# Reshaping a nanobody's interface with a bacterial thymidine kinase

The starting design was a nanobody set against thymidine kinase from an unclassified member of the Bacillota, possibly just one domain of the enzyme. All structures and binding outcomes here were predicted by computer, not measured.

Target: MRSIFFISGVFDSGKTTRLIKIFNDLPMGEAEGFACVKIYNDQQDTVGYALRRLSTNEELMFIYDKRFYDDSFEGHFEYERFVFSKNALRYVSDVIDKALKEPIIKTVFLDEIGTLELNDLGFNDILRKMIRSDKNIYLCINDRHIDDISRKYGINQYHCI

Starting nanobody: QVQLQESGGGLVQAGGSLRLSCAASGSDLSLQPVTWYRQAPGKQREWVATMFVDYPDSYASSVEGRFTLSRDNAKNTVYLQMNSLKPEDTAVYYCNLVARGRAYWGQGTQVTVSS

The two are predicted to dock like this:
């Protein structure tokens, strides 16, 4: 029986750091997923966030704060003060979809689950596939969204950590 | 400290070819996606192509079929082979990667395609 874990807390409470630590403690080659990590300019401003593929530590720019966005994404959408890369979302979906089909992959991780997914945006489609799989799942979720996310995706049994 | 250096730009007639290089120090390019952008005078920077590590390379529709990414891991260098060049390819070309909380850019290399 697979397990679903919510790594929960308020914004900037260290959820991403905990997600990365949990991934690194699992057996090599048995997990896949993505963290969202802050990207800074030389003035130490947060200009956006990159996706980090946990199995490889590759990073790809994912989100810009609009103040710093330079029209560099092919395919984008805006939500509040942020600009999101459609190419990065496709990359995540393709990597996770492949991982869900690999028998050696036991556990899948996804960071930054919240309002976008509640509105059928962001990671919504790949998250549905993850929930319907037989894999262990770790999701970073803000405390305020736990009830809404569990109801939307039909997650009746989960562990908050 | 990650540093990126583009080279290989120049003046070429339409229909010609150039190969751009992105050489790196302080980061292993075989382990990171490397992205090429370009910026023409008076225009916004635009995405050209991304070389992934374990995923198919991707190209802007305006260059697909004409531009090809490759790498030489011994030289820690990524290449952009640009064939069938057009005047609208005229721009400063930049390579970029993201690592360790930062985005890194080279200083750029000028490509000029004459008609």
């Amino acid at each position: 029986m697979r397990s679903i874990f919510f790594i929960s807390g308020v914004f900037d409470s260290g959820k991403t750091t905990r997600l990365i630590k949990i991934f690194n403690d699992l057996p090599m080659g048995e997990a896949e997923g993505f963290a969202c990590v802050k990207i800074y300019n030389d003035q130490q401003d947060t200009v956006g966030y990159a996706l980090r593929r946990l199995s490889t530590n590759e990073e790809l720019m994912f989100i810009y704060d609009k103040r710093f966005y330079d029209d560099s994404f092919e395919g984008h959408f805006e939500y509040e003060r942020f600009v999101f890369s459609k190419n990065a979302l496709r990359y995540v979906s393709d990597v996770i979809d492949k991982a869900l089909k690999e028998p050696i992959i036991k556990t899948v991780f996804l960071d930054e689950i919240g309002t976008l997914e509640l509105n059928d945006l962001g990671f919504n489609d790949i998250l549905r596939k993850m929930i319907r799989s037989d894999k262990n799942i770790y999701l970073c979720i803000n405390d305020r969204h736990i009830d809404d996310i569990s109801r939307k995706y039909g997650i009746n049994q989960y562990h908050c950590i | 400290q990650v540093q990126l250096q583009e080279s290989g730009g120049g003046l070429v007639q339409a229909g010609g070819s150039l190969r751009l290089s992105c050489a790196a120090s302080g980061s292993d390019l075989s382990l990171q996606p490397v992205t090429w952008y370009r910026q023409a005078p008076g225009k916004q920077r635009e995405w050209v192509a991304t070389m992934f590590v374990d995923y198919p390379d991707s190209y802007a529709s305006s260059v697909e079929g004409r531009f090809t990414l490759s790498r030489d891991n011994a030289k820690n260098t990524v290449y952009l082979q640009m064939n069938s060049l057009k005047p609208e390819d005229t721009a400063v070309y930049y390579c970029n990667l993201v690592a360790r909380g930062r985005a890194y850019w080279g200083q750029g290399t000028q490509v000029t395609v004459s008609s």

Residues are numbered sequentially along each chain, not by an antibody scheme. In CDR1, the binder's Q32 and P33 met the target strand carrying E58 and E59. In CDR2, F52 and Y55 lay against Y91 on a target helix, while V53 and D54 bonded to the target's E58 and R53. CDR3 reached the strand bearing I39 and Y40, and the framework touched the target loop around D70 to E74.

Each round made one or more swaps in the working design, the best so far, and was compared with it.

## Round 1: R102E

The binder's R102, in CDR3, rested on the target's Y40 and formed a salt bridge with D42. With glutamate there, predicted binding was greatly reduced, and the complex could not be placed reliably. An acid facing D42 probably turned attraction into repulsion.

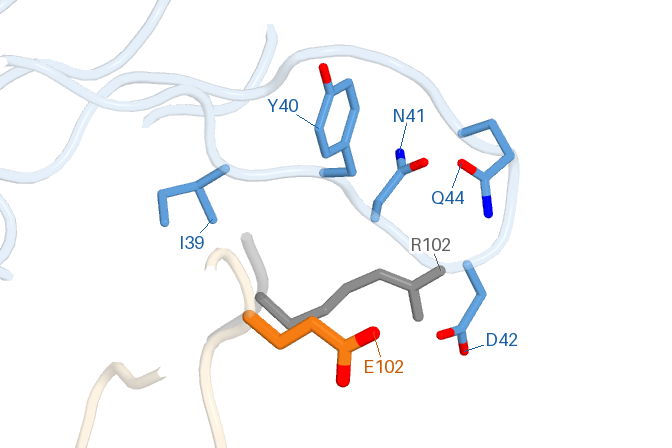
R102E near the target's Y40 and D42, with the old side chain in gray, the new one in orange and target residues in blue. Each close-up shows one of several predicted models, with close polar atoms joined by dashes; a bond that most other predictions lack is treated as absent in the text.

## Round 2: R102F

Phenylalanine replaced the same arginine beside the target's Y40 and D42. The variant ranked lower. Its ring still lay against Y40, but the salt bridge was gone, suggesting that packing alone could not replace the charge.

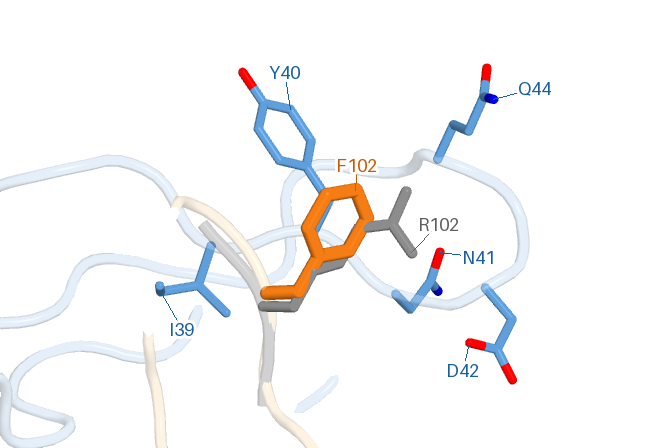
R102F beside the target's I39, Y40 and D42.

## Round 3: R102I

Isoleucine next took over the arginine's spot at Y40 and D42. Computed binding went down sharply, and no dependable pose emerged. This branched side chain could not pair with D42 and may have suited Y40 less well than a flat ring. R102 stayed.

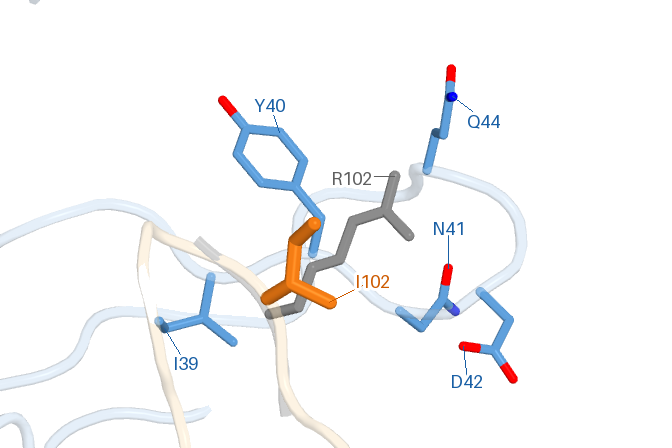
R102I with the target's Y40, N41 and D42.

## Round 4: P33T

The binder's P33, in CDR1, sat against the target's E58 and E59. Threonine made predicted binding much stronger, and this became the working design. T33 hydrogen-bonded to E58, although neighboring Q32 lost its bond to the backbone of E59. Proline has no donor to offer a glutamate, so supplying one plausibly explains the gain.

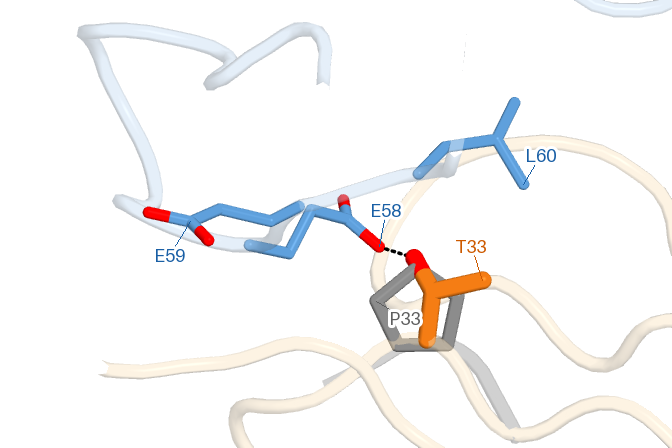
P33T next to the target's E58, E59 and L60.

## Round 5: V98I

In the working design, V98 of CDR3 contacted the target's I39 and E59. Lengthening it to isoleucine reduced predicted binding, so valine stayed. I98 kept both partners and reached M61 as well, which leaves the drop unexplained by contacts.

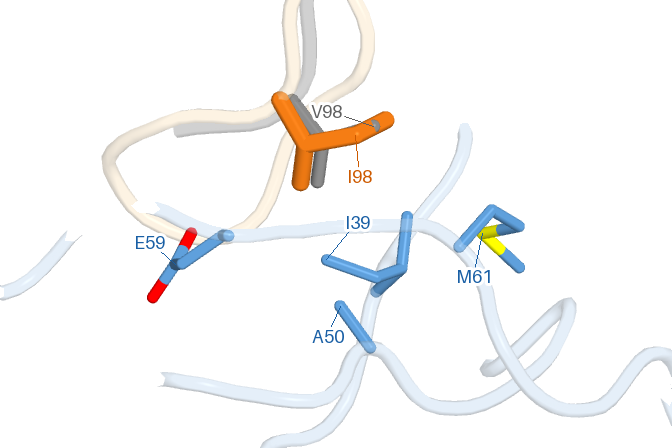
V98I among the target's I39, E59 and M61.

## Round 6: Y55F

The binder's Y55 leaned on Y91 and D94 of the target helix and hydrogen-bonded to D94. Without its hydroxyl, the design ranked far lower. Phenylalanine kept the packing and added V95, but lost the hydrogen bond. That bond seems to have mattered more than the extra nonpolar contact.

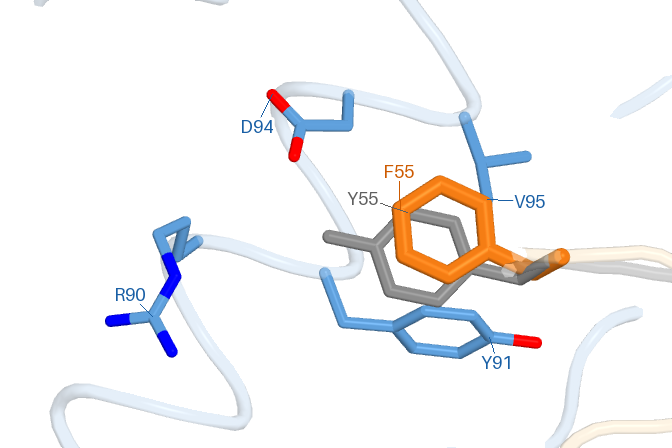
Y55F against the target's Y91, D94 and V95.

## Round 7: T50S + F52Y + Y55F + Y59I

All four swaps fell in CDR2. F52 lay on the target's L60 and Y91, Y55 bonded to D94, and T50 and Y59 only grazed L60 and E74, respectively.

Predicted binding was much weaker. Y52 gained a hydrogen bond to N87 but left Y91, F55 lacked the bond to D94, and S50 and I59 made no lasting contact. The binder's D54 also lost its hold on R53, and its Q44 let go of D71. Y55F, costly alone, probably contributed.

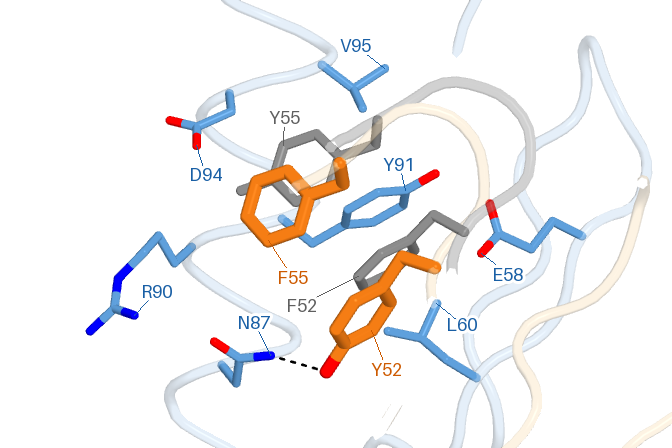
Y55F and F52Y with the target's L60, N87, Y91 and D94.

## Round 8: R102G

This swap removed the binder side chain that bridged to the target's D42. Computed binding went down. Glycine merely brushed I39 and Y40, and the binder's V98 slipped off E59. As in the other single swaps here, losing the charge pair was the likely cost.

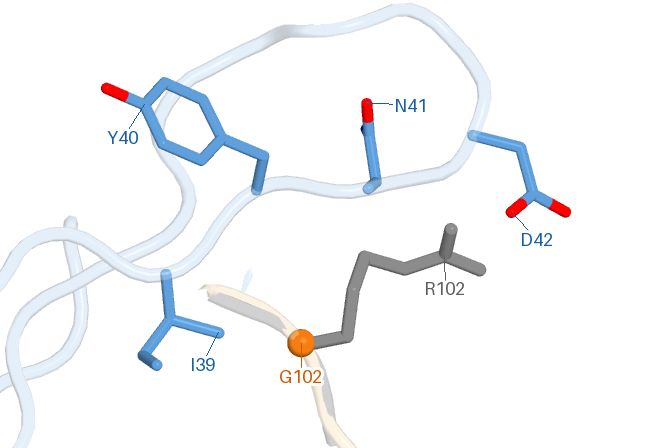
R102G by the target's I39, Y40 and D42.

## Round 9: F52V + Y55K + R100H + R102Q

The binder's F52 and Y55 had covered the target's Y91, R100 had skimmed E59, and R102 had paired with D42. The combination ranked far lower and yielded no trustworthy pose. Removing both rings and the salt bridge may have been too much, though no one swap can be blamed.

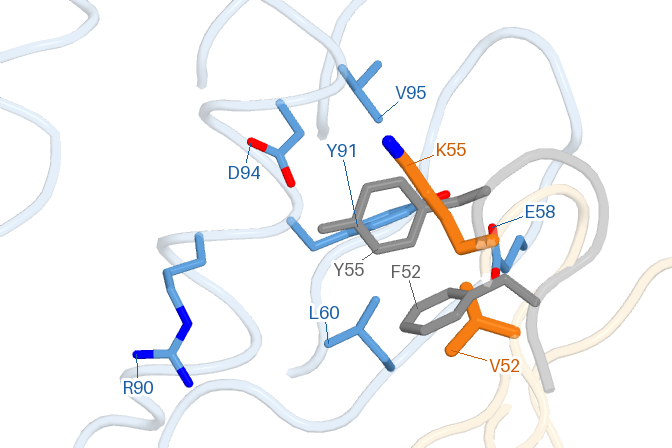
Y55K and F52V near the target's L60, Y91 and D94.

## Round 10: Q32K + D54R + V98I + G101R

The binder's Q32 grazed E58, and V98 contacted I39 and E59. D54 held the target's R53 by a salt bridge and a backbone hydrogen bond, while G101 paired backbone to backbone with Y40.

Predicted binding improved, and all four swaps entered the working design. R54 traded the salt bridge for a nearby like charge, but made backbone hydrogen bonds with R53 and E58, bonded to S55 and lay along T56. R101 kept the backbone pairing and added packing against Y40. K32 remained marginal, I98 retained only E59, and Y55 gained V95. The arginines' broader contacts are a plausible cause, but this round could not apportion credit.

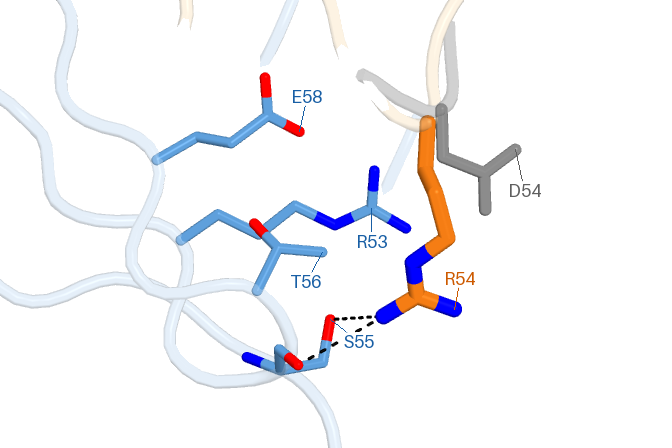
D54R with the target's R53, S55, T56 and E58.

## Round 11: R54N

Asparagine replaced the binder's R54, which touched the target's R53, S55, T56 and E58. Predicted binding was weaker, and R54 stayed. Only the backbone hydrogen bond to R53 survived. Arginine's reach apparently outweighed its proximity to another positive charge.

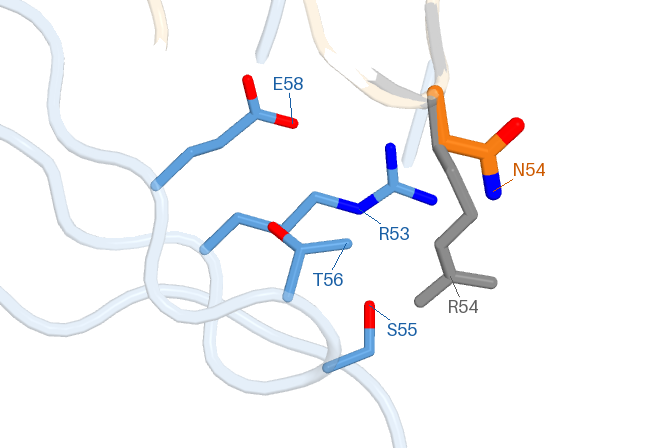
R54N alongside the target's R53, S55, T56 and E58.

## Round 12: T35V + T50K + Y55R + I98L

The binder's T35 and T50 both lightly touched L60, Y55 sat on the target helix bonded to D94, and I98 rested on E59. Computed binding fell steeply, with no convincing pose. Losing the tyrosine is a reasonable suspect given round 6, but the other swaps were not separated from it.

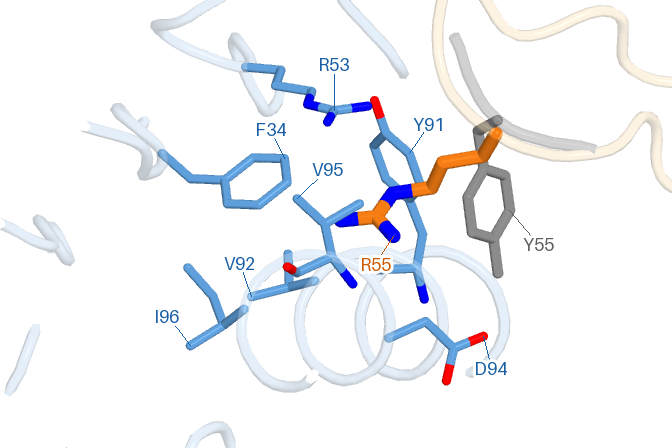
Y55R, with the variant laid onto the earlier design's pose, near the target's Y91, D94 and V95.

## Round 13: L31P + T50I + F52Y + R102G

The binder's L31 skimmed T56 and E58, T50 skimmed L60, F52 lay on L60 and Y91, and R102 bridged to D42. This set ranked far lower, and its placement was uncertain. R102G had already been unfavorable alone, and proline may also have distorted CDR1.

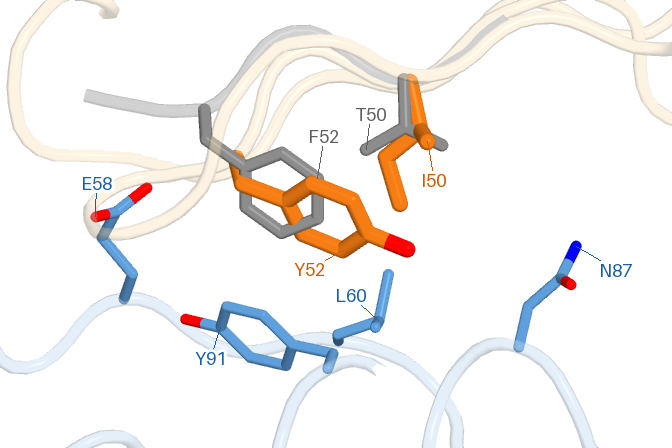
F52Y and T50I, with the variant laid onto the earlier design's pose, near the target's L60, N87 and Y91.

## Round 14: L31V + T33E + V53Y + R102K

The binder's T33 and V53 both hydrogen-bonded to the target's E58, which L31 brushed, and R102 paired with D42. Predicted binding was greatly reduced, leaving no reliable pose to inspect. A glutamate beside E58 would be expected to repel it. Whether lysine alone could serve at 102 remained open.

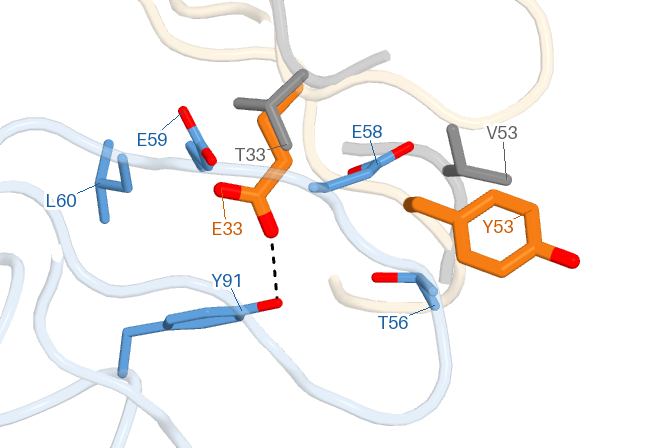
T33E and V53Y around the target's E58, E59 and L60.

## Round 15: S58T + A99Q + R100S + A103I

The binder's S58 and R100 had no persistent contact with the target, while A99 grazed E59 and A103 grazed I39. The variant ranked higher and became the working design. I103 settled against I39 and M61, and I98 gained L60, whereas T58, Q99 and S100 added no new contact. Fuller coverage of this hydrophobic patch is the likeliest reason, though A103I was never tested alone.

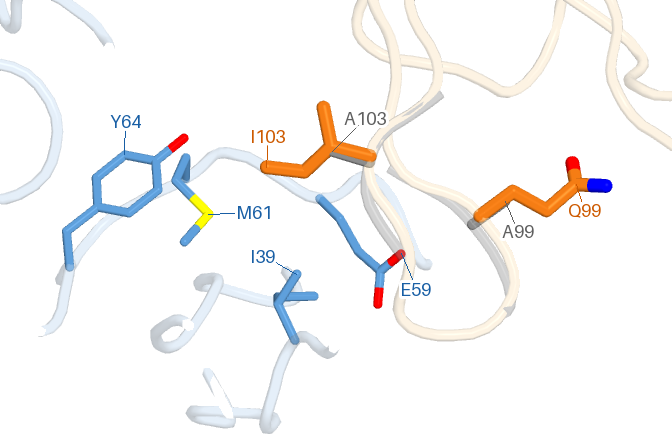
A103I and A99Q near the target's I39, E59 and M61.

## Round 16: K32H + T33R + R54E + R101V

The binder's K32 brushed E58 and T33 bonded to it. R54 engaged R53, T56 and E58, and R101 lay on V37 and Y40, close to the target's R52. Predicted binding was far weaker, and the complex had no dependable pose. The swaps disturbed several contacts at once and placed a new acid near E58, any of which could have contributed.

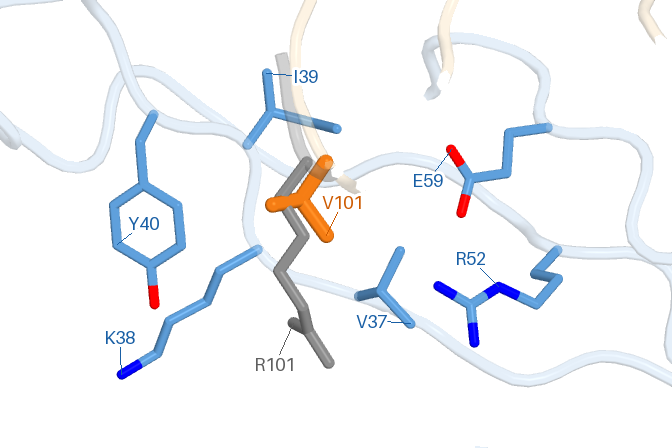
R101V near the target's V37, Y40 and R52.

## The final design

The best design came from round 15. It carried Q32K + P33T + D54R + S58T + V98I + A99Q + R100S + G101R + A103I, ranked far above the start, and had a confidently predicted interface.

Final nanobody: QVQLQESGGGLVQAGGSLRLSCAASGSDLSLKTVTWYRQAPGKQREWVATMFVRYPDTYASSVEGRFTLSRDNAKNTVYLQMNSLKPEDTAVYYCNLIQSRRIYWGQGTQVTVSS

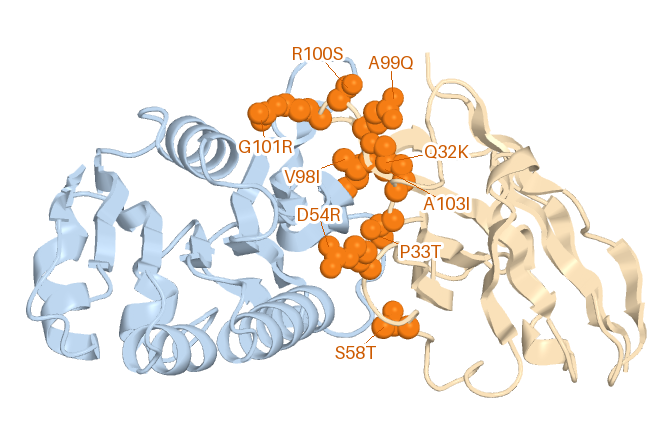
The whole final complex, with the target in pale blue, the binder in pale orange and side chains that differ from the start as orange spheres.

## What this target wants from a binder

The predictions favor a threonine-like hydrogen-bond donor at binder position 33 for the target's E58, tyrosine at 55 for D94 and its helix, and arginine at 102 for D42. At 54, arginine's long reach was preferred to asparagine. Single swaps support each of these choices.

Less directly, they favor phenylalanine at 52 against L60 and Y91, arginine at 101 over V37 and Y40, and hydrophobic side chains at 98 and 103 across I39, L60 and M61. The final design also retained backbone hydrogen bonds from V53 to E58 and from position 101 to Y40, while framework residues R45, W47 and W105 met the target's D71 to E74 loop.

The predictions argue against removing the hydroxyl at 55, putting an acidic or nonpolar residue at 102, or replacing several of these anchors together. Extra packing did not make up for the lost hydrogen bond at 55, and enlarging residue 98 did not help on its own.